# Side-chain choices for a minibinder against a RES domain protein

A phenylalanine on a helix of the target, a RES domain protein from Cytophagales, presented its ring to a 90-residue minibinder. Around it, the site mixed small helix residues, a leucine, tyrosines and charged side chains.

Target sequence: MPTLYRIIRDKYRHEPLSVTGSRLFGGRWNPKGVGVLYATSTPELGLVETLAHAPAIRYEELPTYWVFSLAVPDDIRYYHRNELPDYWQDDTYERTQTWLKDWLNNPDSLGVAVPSVLVPLSYNVILHPAHALFEQIQVVGQEIQPIDRRLWRPVD

Starting binder sequence: SGGTPEENLAELEELIVDLEEILARQRAGESSSDQELEQAEDATVHSVAQIDPALAEELIRGVLEAEGQDPLEAMIETLKRIYAREKAKR

Predicted structure:
Amino acid sequence: MPTLYRIIRDKYRHEPLSVTGSRLFGGRWNPKGVGVLYATSTPELGLVETLAHAPAIRYEELPTYWVFSLAVPDDIRYYHRNELPDYWQDDTYERTQTWLKDWLNNPDSLGVAVPSVLVPLSYNVILHPAHALFEQIQVVGQEIQPIDRRLWRPVD
Amino acid sequence: SGGTPEENLAELEELIVDLEEILARQRAGESSSDQELEQAEDATVHSVAQIDPALAEELIRGVLEAEGQDPLEAMIETLKRIYAREKAKR
Repeated sequence: MPTLYRIIRDKYRHEPLSVTGSRLFGGRWNPKGVGVLYATSTPELGLVETLAHAPAIRYEELPTYWVFSLAVPDDIRYYHRNELPDYWQDDTYERTQTWLKDWLNNPDSLGVAVPSVLVPLSYNVILHPAHALFEQIQVVGQEIQPIDRRLWRPVD
Repeated sequence: SGGTPEENLAELEELIVDLEEILARQRAGESSSDQELEQAEDATVHSVAQIDPALAEELIRGVLEAEGQDPLEAMIETLKRIYAREKAKR
């Protein structure tokens, strides 16, 4: 079983496998109304994804983050960059959401892995709660994810 | 419900304040990640469901039916309507 990762702010860490938030907000690969679980292939990608949008505040005011390690059934379809549509890195998500629509509507795998826009050699893994294997996902670890001061930039 | 009416109202108010803080930071140019927004909305629905699952369903519906509106703003507006209605029952 591969291990995948989620970075979750301490304040919000009660339901690490919930898809309600992604259902309400949507994301690059899922439209609003269709809940999926986003995880990363490496904990460092999770950290990069978190820090790319961190608030413009002082280092001492950063929230505490946790990294969750997930044991996931190995039923994940990996897409290489050359298998993705030209628009996979677009700033608007309508076309990427449409591209994945058939899998979203009828998942023939537990998950799909797509390159990260931020770190294209690493994967964001999308896990479908309607797939029978989803209930076999287990939280096998959780720990505070430190943010070293050298990773933080001064606010403008 | 999980608590007294007074306890439930206090929790609803706290959820609204927490989300308004996130919105205020966004408007001041301090962006939150899609991940953080997703997590905050998820946690909010979880907390409302502990009060009353029917209120959580109403909250979800309020966000999903708000076409063209920012999901965070829609959630805050829906929570405020729920809060006002629950407070008026006292």

All structures and binding effects here were model predictions, and experiments might show something different.

That phenylalanine, target F25, met binder helices 2 and 4. Helix 2 supplied most of the starting interface, helix 3 lay against target L24 and K32, and helix 1 formed a salt bridge to target K11. Each candidate was made from, and compared with, the working design, meaning the best one so far.

## 1. Positions 36 and 43

The first candidate changed E to K at position 36 and A to L at position 43, and the prediction read as a large loss in affinity. On binder helix 2, E36 had formed a salt bridge with target R9, and A43 had rested against target Y12. The candidate could not be placed reliably on the target. Lysine may have repelled R9, or leucine may have crowded Y12, but the effects were not separated. The start remained the working design.

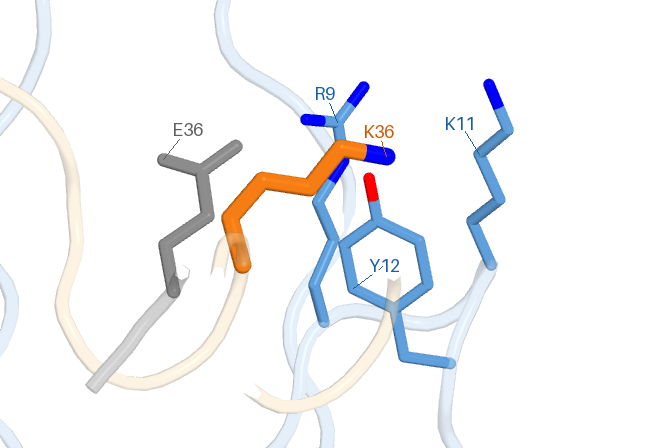
E to K at position 36, overlaid on the earlier pose, with the old side chain gray, the new one orange and target R9, K11 and Y12 blue. The close-ups each come from a single predicted structure, whose polar contacts are dashed; the discussion ignores those that don't recur across predictions.

## 2. Position 42

With D to G at position 42, the modelled grip on the target was tighter than before. The helix 2 aspartate had hydrogen-bonded to target S18 and the backbone of T20 and G21. Glycine only grazed T20 and G21, and binder E38 lost its hydrogen bond to the backbone of target S22.

Lost contacts did not explain a gain. One possibility was that stripping water from the charged aspartate had cost more than its hydrogen bonds repaid. G42 was carried forward.

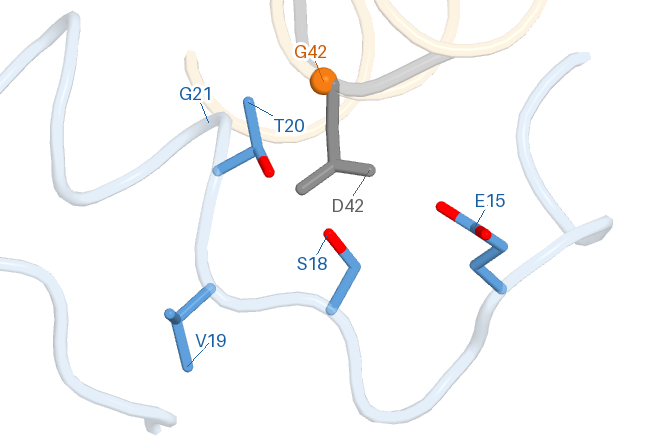
D to G at position 42, beside target S18, T20 and G21.

## 3. Positions 34 and 64

Together, D to F at position 34 and L to E at position 64 were predicted to weaken binding. On helix 2, phenylalanine gave up a hydrogen bond to target Y93 and spread across target S22, F25, G26, G27 and Y38. On helix 3, glutamate stayed against target L24 and formed a salt bridge with R23, but left K32. Binder A66 also lost its backbone hydrogen bond to K32, and binder Q35 and H46 lost contacts with target I7 and H14, respectively.

The new contacts apparently did not repay those lost, and neither mutation was kept.

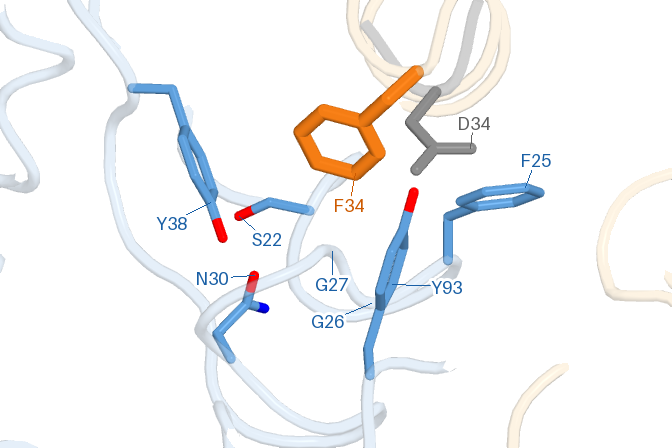
D to F at position 34, among target S22, F25, Y38 and Y93.

## 4. Position 64

After L to D at position 64, affinity was expected to fall sharply. Leucine had nestled against target L24 and K32, whereas the aspartate candidate had no dependable binding arrangement. A short, charged side chain was probably a poor partner for the hydrocarbon parts of those residues. The working design kept L64.

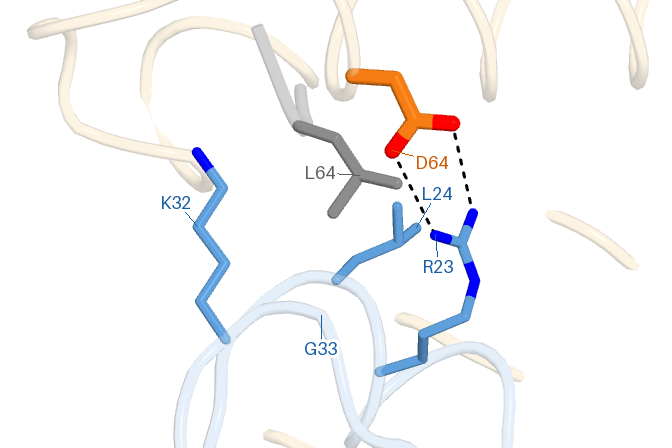
L to D at position 64, near target R23, L24 and K32.

## 5. Position 38

The computed verdict on E to A at position 38 was a major setback. In the working design, this helix 2 glutamate lay against target G21 and S22 and formed a salt bridge with R6. With alanine, the binder's placement became uncertain. Truncation removed both charge and reach, and either could have mattered. The mutation was dropped.

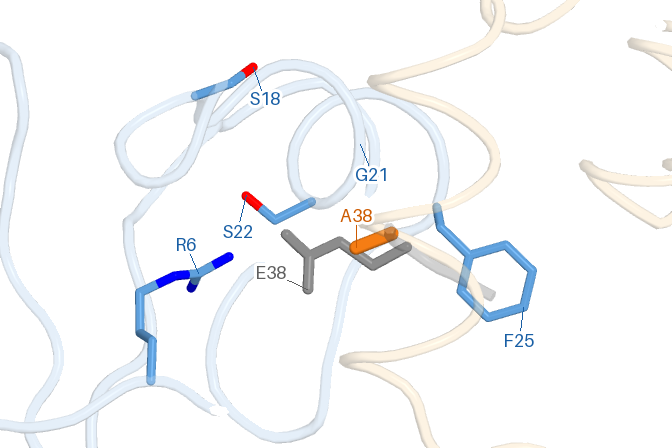
E to A at position 38, with target R6, G21 and S22.

## 6. Position 38

E to H at position 38 made no real difference to predicted affinity. Histidine lacked the salt bridge but still covered target G21 and S22, reached target F25 and Y38, and hydrogen-bonded to the backbone of G26. Binder D34 meanwhile lost contact with F25.

Set beside alanine, this suggested that the charge was dispensable if the side chain could make other contacts. The working design was unchanged.

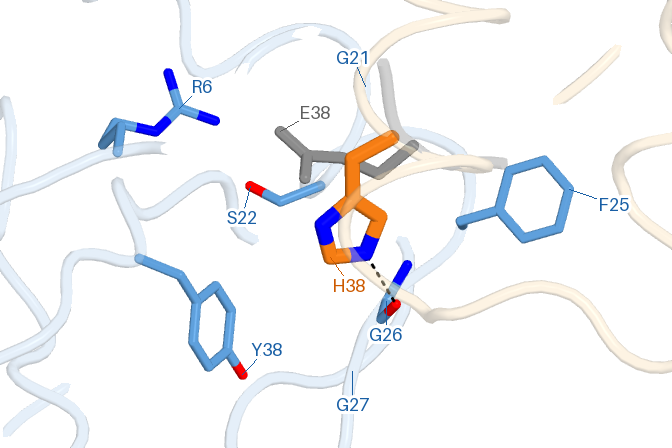
E to H at position 38, with target R6, F25, G26 and Y38.

## 7. Positions 32 and 38

Combining S to V at position 32 with E to H at position 38 gave a firmer predicted hold. Histidine repeated its contacts from candidate 6. The loop serine had only brushed target H53, and valine made no lasting target contact. Elsewhere, binder S31 gained a hydrogen bond to target H53, binder R25 met target P55, and binder D34 shifted its packing from target F25 to Y93. Binder Q35 lost its hydrogen bond to target I7.

Since histidine alone had been neutral, valine seemed to contribute, perhaps by reshaping the loop, although it was never tried without histidine. Both mutations entered the working design.

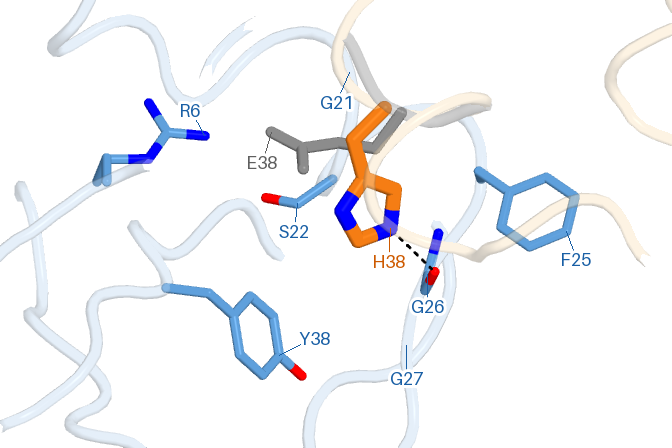
E to H at position 38, with target G21, S22, G26 and Y38.

## 8. Position 31

S to T at position 31 was predicted to leave binding about unchanged. Threonine lost the loop serine's hydrogen bond to target H53 and scarcely reached that residue, while binder Q35 regained its bond to the backbone of target I7. The two changes may have offset each other. S31 stayed.

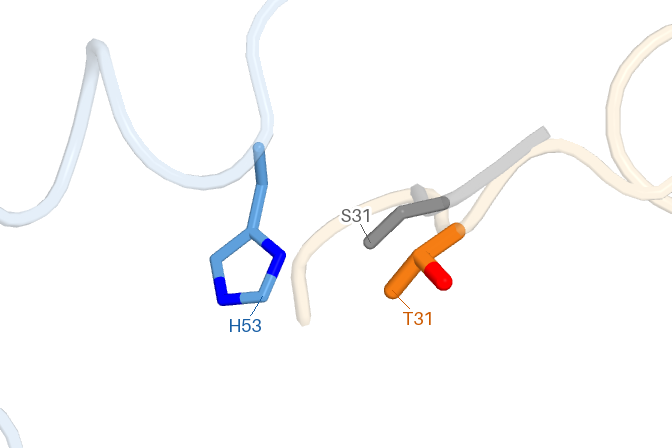
S to T at position 31, next to target H53.

## 9. Positions 46 and 70

With H to N at position 46 and D to L at position 70, computed affinity dropped steeply. H46, on binder helix 2, had leaned on target H14 and E15 and hydrogen-bonded to E15. D70, in a binder loop, had only skimmed target F25. No trustworthy complex emerged, so the contacts could not assign blame. Both mutations were discarded.

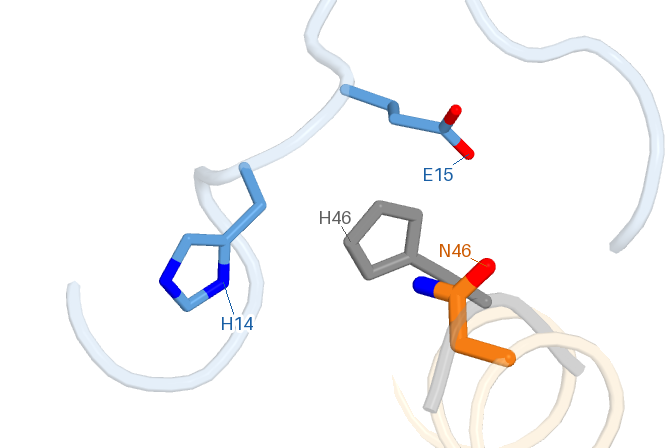
H to N at position 46, overlaid on the earlier pose beside target H14 and E15.

## 10. Position 38

H to Q at position 38 amounted to a neutral change in predicted binding. Glutamine preserved the contacts with target G21, S22 and F25 and the hydrogen bond to the G26 backbone. It lost target Y38, while binder D34 returned to F25. A ring therefore seemed unnecessary, given a polar side chain with enough reach. The working design retained H38.

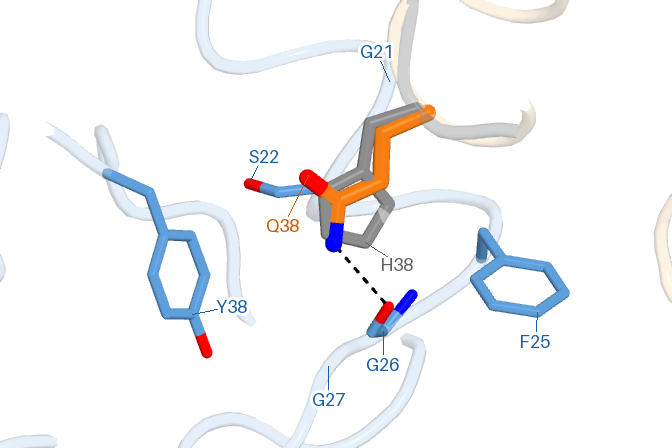
H to Q at position 38, with target G21, S22, F25 and G26.

## 11. Position 64

L to Q at position 64 came out as a predicted loss in affinity. Glutamine made only glancing contact with target R23 and L24. Binder I60 also parted from L24, and binder V63 lost its backbone hydrogen bond to target K32.

Even an uncharged polar replacement fared worse, suggesting that leucine's nonpolar surface helped seat helix 3. That fitted the glutamate and aspartate candidates too. L64 remained.

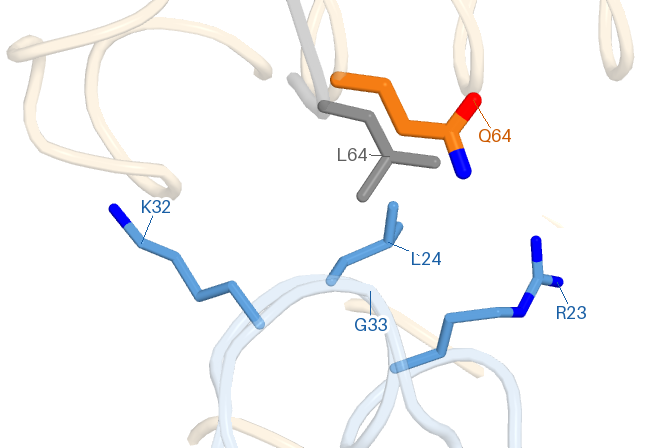
L to Q at position 64, near target R23, L24 and K32.

## 12. Position 41

The candidate with E to G at position 41 gripped the target more tightly in the model. The helix 2 glutamate had hardly reached target G21, L24 and F25, and glycine merely brushed F25. However, binder L72 now settled against F25, and binder Q35 hydrogen-bonded to target T50 and the I7 backbone. The salt bridge from binder E36 to target R9 disappeared.

Removing a poorly engaged charge beside nonpolar residues may have let its neighbours fit better. G41 joined the working design.

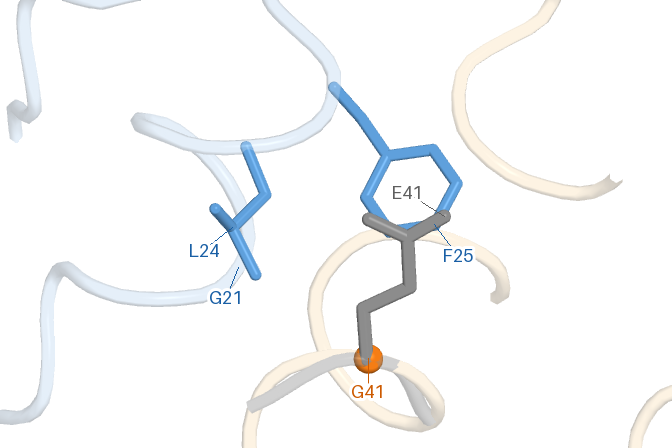
E to G at position 41, beside target G21, L24 and F25.

## 13. Position 40

A to I at position 40 left expected binding essentially as it was. Both side chains rested on target Y12 from helix 2, and the larger one found no additional partner. A40 was retained.

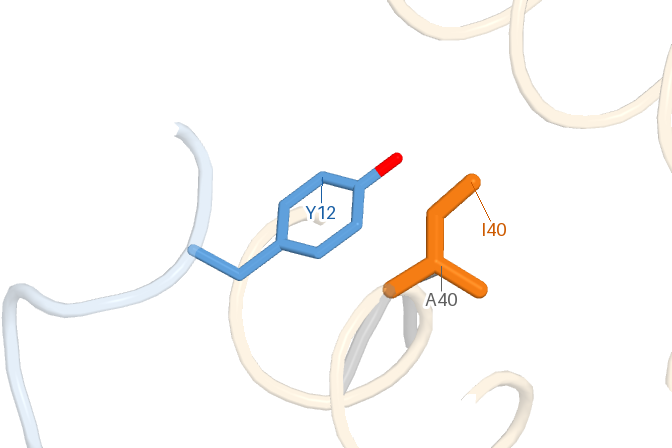
A to I at position 40, next to target Y12.

## 14. Positions 35 and 37

After Q to M at position 35 and L to F at position 37, both on helix 2, predicted affinity stayed put. Methionine traded hydrogen bonds to target I7 and T50 for packing against target E49. Phenylalanine met target F25, as leucine had. Each mutation may have been neutral, or their effects may have cancelled. Neither was adopted.

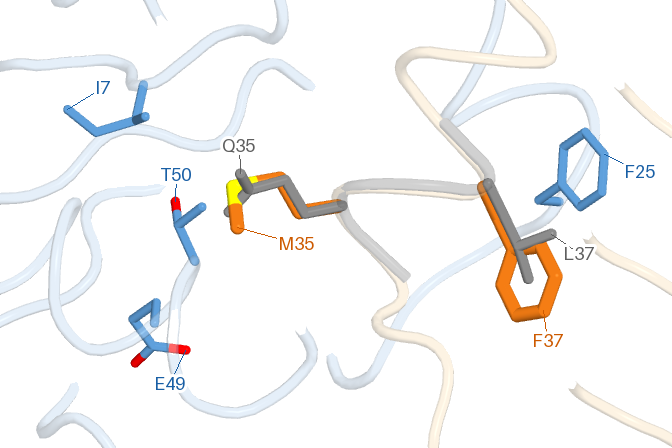
Q to M at position 35 and L to F at position 37, with target I7, F25, E49 and T50.

## 15. Position 46

On its own, H to N at position 46 was a neutral change in modelled binding. Asparagine stayed against target E15 but lost the hydrogen bond to it and the contact with target H14.

This pointed to D to L at position 70, or the pairing, as the problem in candidate 9, although the working design had since acquired G41. H46 stayed.

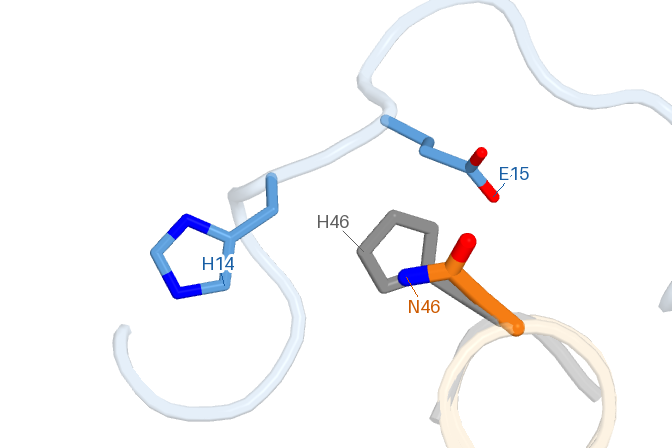
H to N at position 46, beside target H14 and E15.

## The resulting design

The best design was candidate 12, predicted to bind far better than the start. It carried S to V at position 32, E to H at position 38, E to G at position 41 and D to G at position 42.

Final binder sequence: SGGTPEENLAELEELIVDLEEILARQRAGESVSDQELHQAGGATVHSVAQIDPALAEELIRGVLEAEGQDPLEAMIETLKRIYAREKAKR

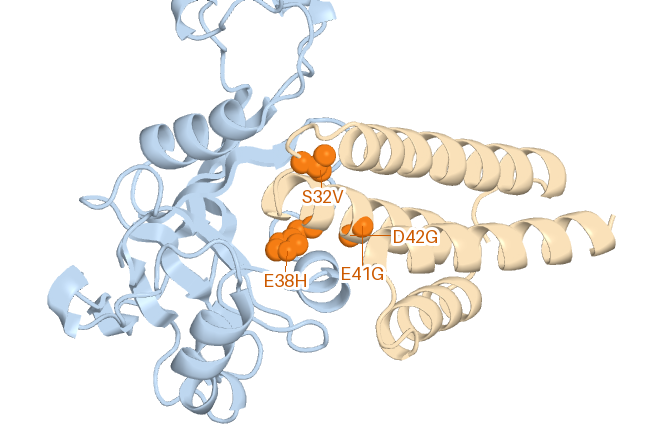
The whole final complex, with the target pale blue, the binder pale orange and side chains that differ from the start as orange spheres.

## What this target wants from a binder

The predictions favored an interface built on binder helix 2. Q35 and Q39 hydrogen-bonded to the target's strand backbone, D34 engaged target Y93, and A40 and A43 lay against target Y12. Position 38 suited a polar side chain long enough to reach target G21 and S22, with glutamate, histidine and glutamine comparable. At positions 41 and 42, glycine was preferred to the original acids, though nothing else was tried there.

Around that helix, the favored design placed nonpolar side chains on the target's nonpolar patch: binder I60, V63 and L64 on target L24, and binder L37, P71, L72 and M75 on target F25. Valine at loop position 32 was favored alongside H38, while positions 31, 40 and 46 each tolerated an alternative.

The predictions argued against polar or charged residues at position 64 and alanine at position 38. They also disfavored K36 with L43, and N46 with L70, as pairs of binder mutations.